# Side-chain swaps in a minibinder against a COQ10 START domain protein

The target was Coenzyme Q-binding protein COQ10 START domain-containing protein.

Target sequence: MRPVEYRFSTIWRIDAPVQDVWAAIQDSARWPEWWHNVERVDQLDAGSDQGVGAVQRYTWKGWLPYRLVFDMRVTRVEPLVALEGEATGDVEGAGRWSFSTGGHNLTVVRYDWCVRTNRTWMNALAPLLRPVFQWNHDAVMREGGAALARRLACASS

Starting binder: SERERRRAEAILAFLRGFLRALRAYQAGARRKNAEEGATEEDLEDDDLQSRWIPWLQRMRRLTEAWLAAN

A model of the two together, with the target as the first chain:
Amino acid sequence: MRPVEYRFSTIWRIDAPVQDVWAAIQDSARWPEWWHNVERVDQLDAGSDQGVGAVQRYTWKGWLPYRLVFDMRVTRVEPLVALEGEATGDVEGAGRWSFSTGGHNLTVVRYDWCVRTNRTWMNALAPLLRPVFQWNHDAVMREGGAALARRLACASS
Amino acid sequence: SERERRRAEAILAFLRGFLRALRAYQAGARRKNAEEGATEEDLEDDDLQSRWIPWLQRMRRLTEAWLAAN
């Protein structure tokens, strides 16, 4: 059975300078402080200068009946532009954060997430699971975007 | 509202279909395990039996209760 691939894409529009948005997203150890769906982030490897090769273990709690645990290895850091990583664990694949400015105090963030699972029943029932995983992913990302916007608004006041 | 009711009815149909598909999958996996020894781990997957199936059953019951009340 070939693993089913899931592709998700999310856009956040955040009223904050790109430097602040970049710093908040890059500092994933602090995500549990503001992104309630992130239960824990453990640094497993610090990587090189600028963070390439760093490995963090994420524990996610969404709306589905399980915790999602995977390791993300940072594969590319392009400051203020892009942050990329490869995932292994409960899911395998890749993620990319992309940043652009829509003006002085507006940052547009795009998150692309392409993953698969090795669980046989999930791949066999993928047509039924696809809308469930899409809903869960979108809900988690919507909460994150709203929470980040609030965190950065409070920090600038 | 009428839109909320239509959404709940669609969710219920989906949940019922999903549970039926899982039952069919499990029946097929048991037959295949008896023949080939494959997929036994999936049948005994703690997350499927202890978390996913009860969660789907709970969501179905909650949706049924909402529709009965509305």

All structures and binding outcomes below were computed, not measured.

## Trial 1

The binder received Phe14→His + Gln49→Arg. Phe14, in helix 1, had rested against target Leu128, Pro131 and Val132; Gln49, in helix 2, had no lasting contact. Against the starting binder, the variant won on predicted affinity and became the working design.

His14 kept target Leu128 and Pro131 and hydrogen-bonded to the Leu128 backbone, while Arg49 found no steady partner. Binder Trp55 also gained a hydrogen bond to the backbone of target Trp63. These bonds may have helped, though neither swap was tested alone.

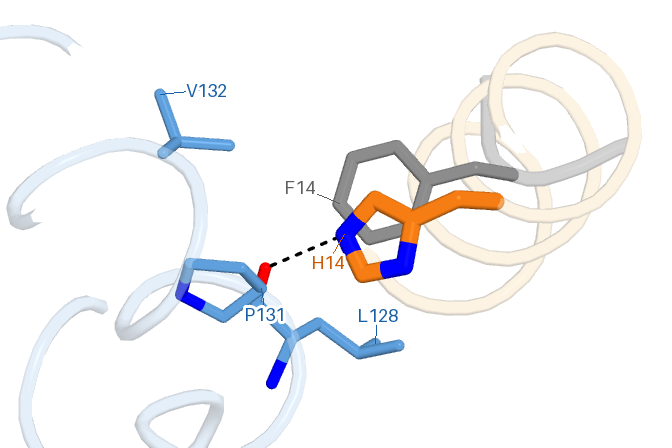
Phe14→His, with the old side chain gray, the new one orange, and target Leu128, Pro131 and Val132 blue. Throughout, dashed lines are the polar contacts of just the one model drawn; some don't hold up in repeat predictions, and the text doesn't count them.

## Trial 2

Trp52→Phe + Arg60→Ile altered helix 2. Trp52 had nestled among target Leu64, Pro65, Tyr66, Trp121, Met122 and Leu129; Arg60 had no regular partner. Predicted binding trailed far behind that of the working design.

No reliable bound arrangement emerged. The smaller phenyl ring may have failed to span the hydrophobic patch that tryptophan covered.

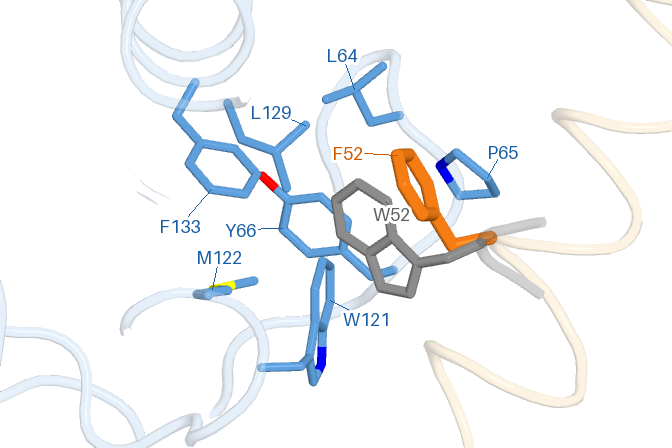
Trp52→Phe amid target residues including Leu64, Tyr66 and Trp121.

## Trial 3

Next came His14→Asp + Phe18→Asn + Arg51→Tyr. His14 had bonded to target Leu128, Phe18 had touched target Trp121, Leu128, Leu129 and Val132, and Arg51 had grazed target Pro65 and Tyr66. Carrying these swaps, the binder was expected to attach far less firmly than the working design.

Its placement was uncertain. Two small polar groups on helix 1 probably suited this greasy target helix poorly.

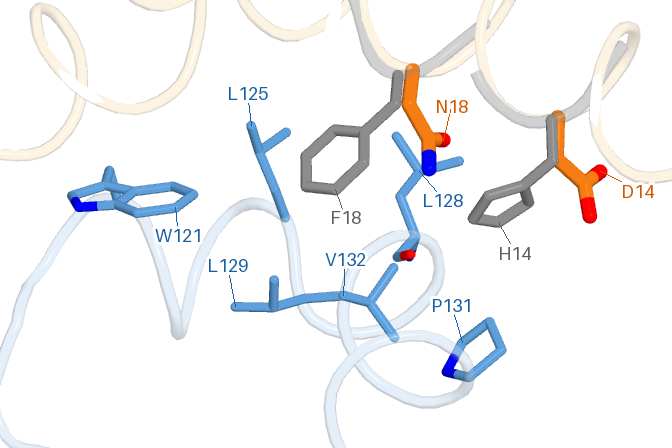
Phe18→Asn + His14→Asp, overlaid on the earlier pose near target Leu128, Leu129, Pro131 and Val132.

## Trial 4

This trial combined Leu22→Ile + Arg51→Phe + Trp52→Phe. Leu22, in helix 1, had met target Trp121 and Leu125, while Arg51 bordered the patch filled by Trp52. The swaps left a much weaker predicted binder than the working design.

The complex could not be modelled with confidence. Shrinking Trp52 was again a plausible cause, though inseparable from the other swaps.

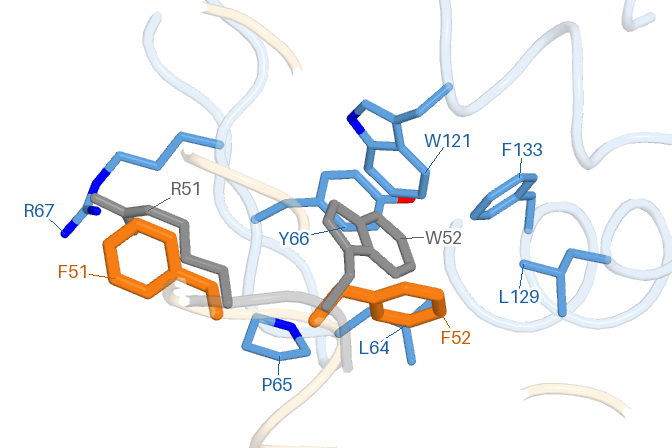
Trp52→Phe + Arg51→Phe near target Leu64, Pro65, Tyr66 and Trp121.

## Trial 5

The swaps were Phe18→Gln + Leu22→Ile + Glu44→Met. Phe18 and Leu22 had covered the target's hydrophobic side chains from Trp121 to Val132. Glu44, in helix 2, had touched target Trp121 and hydrogen-bonded to the Thr120 backbone. Against the working design, the variant lost heavily on predicted affinity.

No dependable pose was found. Polar glutamine may have been a poor substitute for a ring lying against leucines.

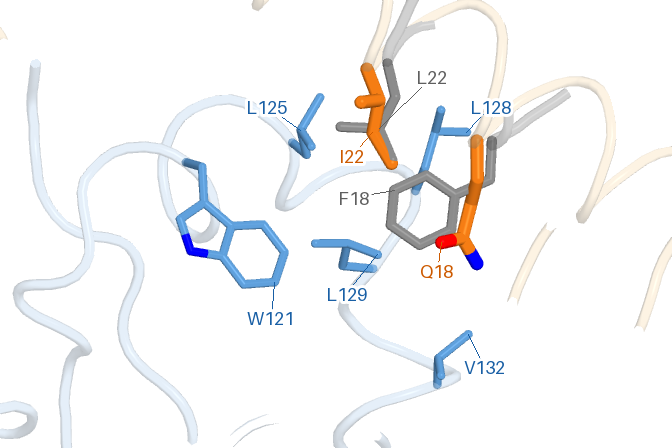
Phe18→Gln + Leu22→Ile facing target Trp121, Leu125, Leu128, Leu129 and Val132.

## Trial 6

Glu44→Met + Leu48→Val changed two helix 2 residues that had touched target Trp121, with Glu44 also bonding to target Thr120. Predicted binding far surpassed that of the working design, and both swaps were carried forward.

Met44 made no persistent contact, and Val48 stayed against target Trp121. Binder Arg49 reached that ring too, while binder Trp52 traded target Met122 for Val132 and Phe133. Binder Tyr25 lost its backbone hydrogen bond. The helices may have settled differently, but these mixed changes did not explain so large a gain.

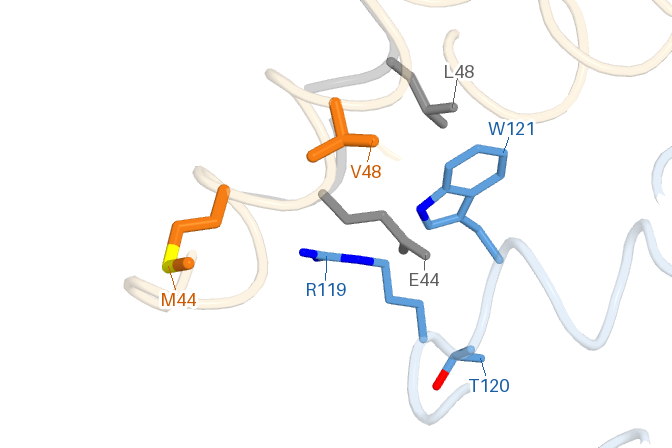
Leu48→Val + Glu44→Met beside target Arg119, Thr120 and Trp121.

## Trial 7

Leu19→Gln + Ile53→Leu changed one residue in each helix, neither consistently touching the target. With them, the binder was predicted to hold much less firmly than the working design.

Neither new residue engaged the target, yet binder Asp45 and Arg49 lost target Trp121, and binder Trp52 lost target Val132. Disturbed packing within the binder was one possible explanation.

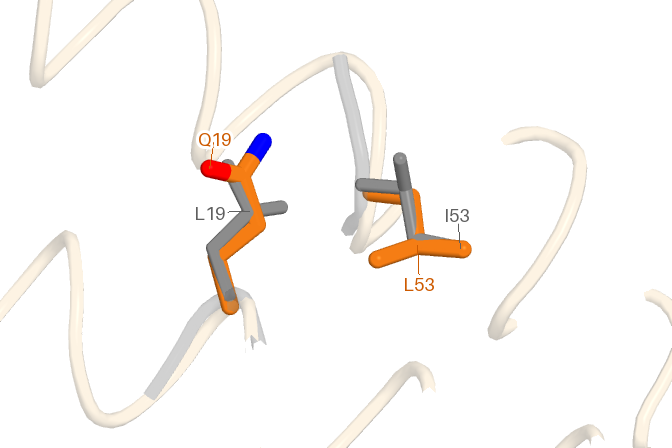
Leu19→Gln + Ile53→Leu, with no target residue near enough to draw.

## Trial 8

Met44→Glu + Val48→Leu + Pro54→Val all fell in helix 2. Of the old residues, only Val48 had a steady partner, target Trp121. The swaps yielded a stronger predicted binder, which replaced the working design.

Leu48 touched target Tyr66, Arg119 and Trp121; Glu44 and Val54 had no lasting contacts. Because two swaps reversed trial 6, only Pro54→Val separated this design from the lower-ranked trial 1 design. Removing proline, which lacks a backbone hydrogen-bond donor, probably steadied the helix.

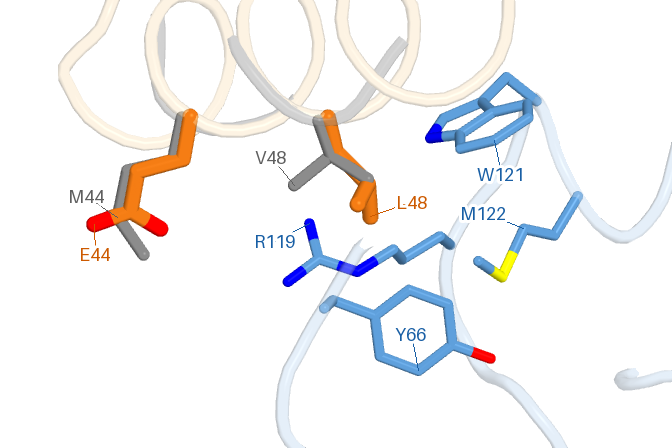
Val48→Leu + Met44→Glu near target Tyr66, Arg119, Trp121 and Met122.

## Trial 9

Tyr25→Phe + Asp45→Glu + Arg51→Val spanned both helices. Tyr25 and Asp45 had touched target Trp121, Asp45 also forming a salt bridge with target Arg119; Arg51 had leaned on target Pro65. Against the working design, the variant lost on computed affinity.

Phe25 added target Ala124, Glu45 kept the bridge and hydrogen-bonded to target Trp121, and Val51 retained target Pro65. These contacts did not account for the loss.

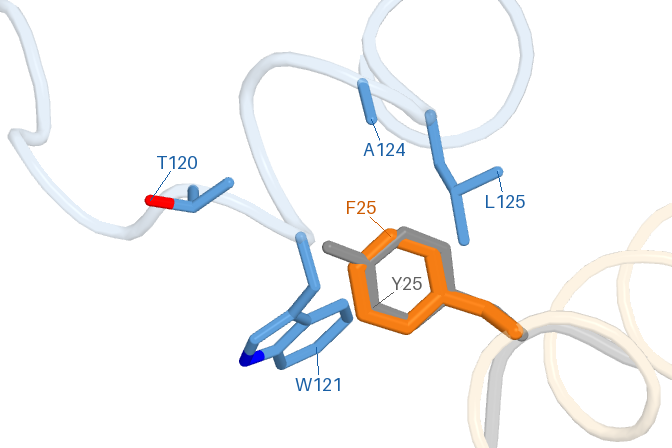
Tyr25→Phe beside target Thr120, Trp121, Ala124 and Leu125.

## Trial 10

In Ile11→Thr + Arg49→Gln, the helix 1 isoleucine had no stable target contact, while the arginine had lain against target Trp121. Modelled binding resembled that of the working design, which was kept.

Thr11 stayed off the interface and Gln49 touched the same ring, suggesting that this contact needed no positive charge.

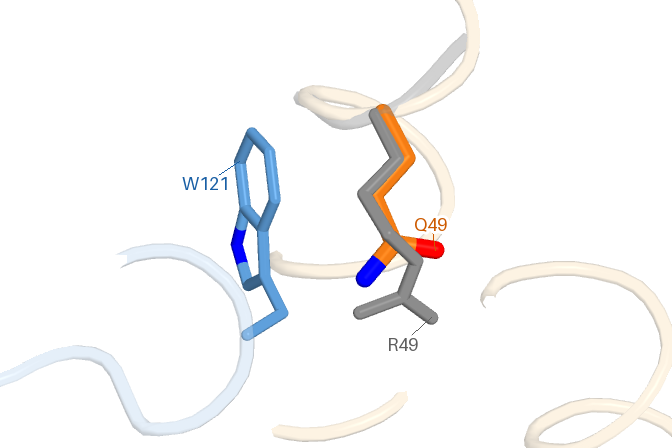
Arg49→Gln next to target Trp121.

## Trial 11

Asp45→Tyr + Leu48→Met replaced the acid paired with target Arg119 and the leucine set among target Tyr66, Arg119 and Trp121. So altered, the binder was expected to attach far less firmly than the working design.

Its bound position was unresolved. Bulky, neutral tyrosine could not preserve the salt bridge, which may have contributed.

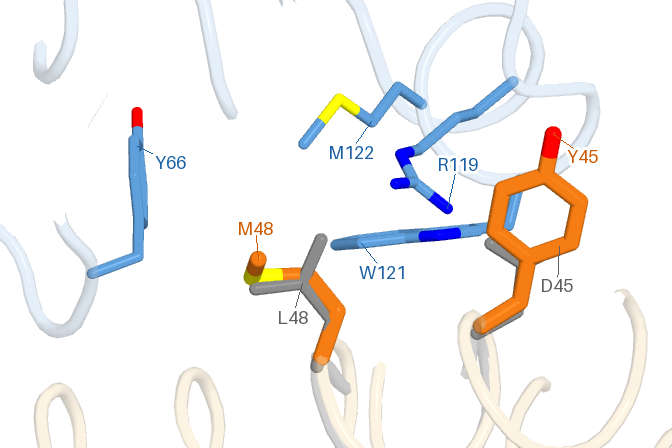
Asp45→Tyr + Leu48→Met, superimposed on the earlier pose by target Tyr66, Arg119 and Trp121.

## Trial 12

The next set was Phe18→Gly + Leu48→Ile + Arg51→Gln. Phe18 had covered target Leu128, Leu129 and Val132, Leu48 had adjoined target Trp121, and Arg51 had met target Pro65. The result was a far weaker predicted binder than the working design.

No convincing complex appeared. Glycine likely removed hydrophobic packing and loosened helix 1, although the other swaps could also have mattered.

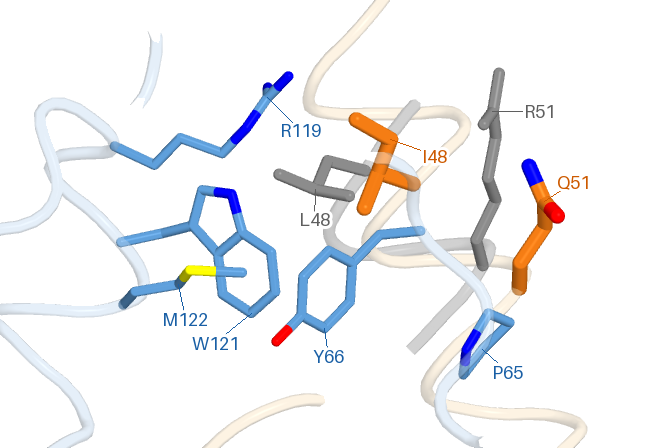
Leu48→Ile + Arg51→Gln near target Pro65, Tyr66, Arg119 and Trp121.

## Trial 13

Leu22→Val + Arg49→Lys changed two neighbours of target Trp121; Leu22 had also reached target Leu125. Against the working design, the variant lost on predicted affinity.

Both new residues kept target Trp121, but Val22 missed target Leu125, which binder Ala21 and Tyr25 touched instead. Valine was perhaps too short to bridge both side chains.

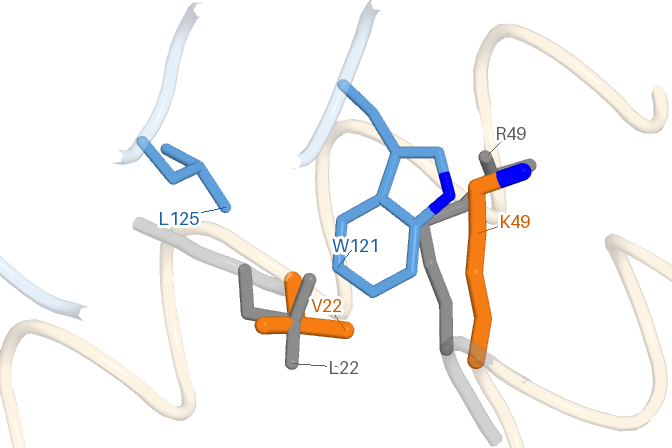
Leu22→Val + Arg49→Lys with target Trp121 and Leu125.

## Trial 14

Asp45→Lys + Leu48→Val revisited the helix 2 pair that had engaged target Arg119 and Trp121. Computed binding fell far short of the working design's.

The binder could not be placed reliably. Lysine probably turned attraction to target Arg119 into repulsion, a likelier cause than Val48, which had been tolerated in trial 6.

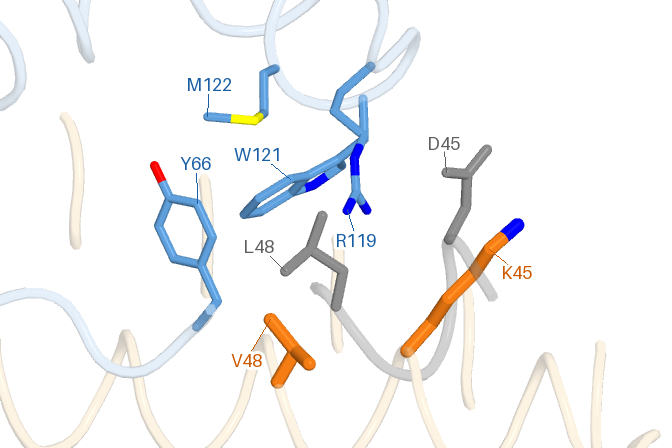
Leu48→Val + Asp45→Lys facing target Tyr66, Arg119 and Trp121.

## Trial 15

In Leu22→Phe + Trp52→Glu, the leucine had touched target Trp121 and Leu125, and the tryptophan had stretched from the target's Leu64–Tyr66 loop to its helical Val132 and Phe133. The binder was predicted to grip far less firmly than the working design.

No trustworthy pose resulted. Burying a charge in that hydrophobic patch was probably costly, and Phe22 may have added crowding.

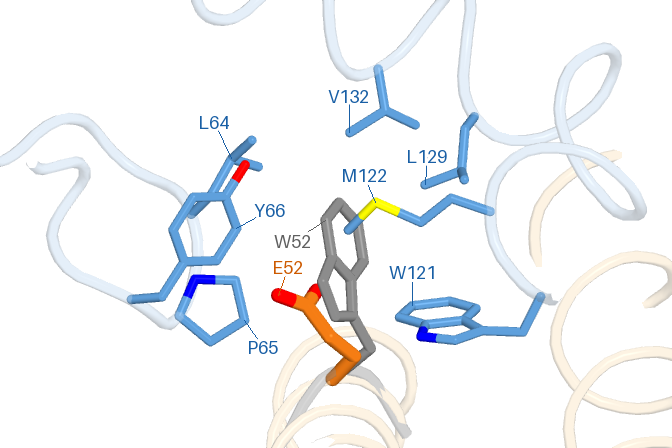
Trp52→Glu, laid over the earlier pose among target Leu64, Tyr66, Trp121 and Leu129.

## Trial 16

Ala21→Ile + Arg51→Phe altered one position per helix. Ala21 had just brushed target Leu125 and Leu128, and Arg51 had rested on target Pro65. The swaps made a much weaker predicted binder than the working design.

New contacts could not be assigned confidently. Isoleucine may have crowded the target helix, though Phe51 had also featured in the large loss of trial 4.

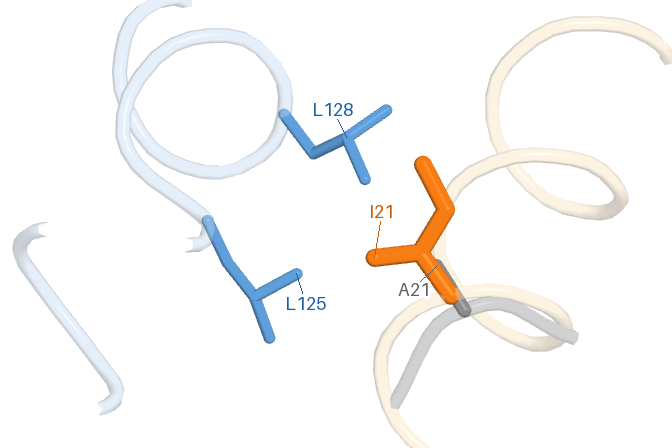
Ala21→Ile, placed on the earlier pose beside target Leu125 and Leu128.

## The resulting design

The trial 8 design was the best overall, with far better predicted binding than the start. Its net swaps were Phe14→His + Gln49→Arg + Pro54→Val.

Final binder: SERERRRAEAILAHLRGFLRALRAYQAGARRKNAEEGATEEDLEDDDLRSRWIVWLQRMRRLTEAWLAAN

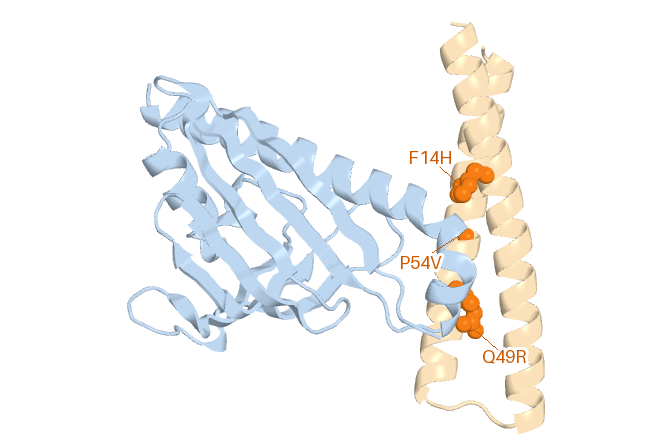
The final complex, with the target pale blue, the binder pale orange and the changed side chains as orange spheres.

The predictions favored a hydrophobic interface with polar anchors. On binder helix 1, that meant aromatic Phe18 and full-length Leu22 along the target's Trp121–Val132 surface, His14 bonding to its backbone, and possibly a small residue at 21. On helix 2, it meant large Trp52 spanning the target's loop and helices, Trp55 alongside, Leu48 against target Trp121, and an acid at 45 facing target Arg119. Binder position 49 appeared tolerant.

The predictions disfavored proline at binder position 54. They also went against variants with polar residues or glycine at 18, smaller or charged residues at 52, or no acid at 45, although those swaps always came with others.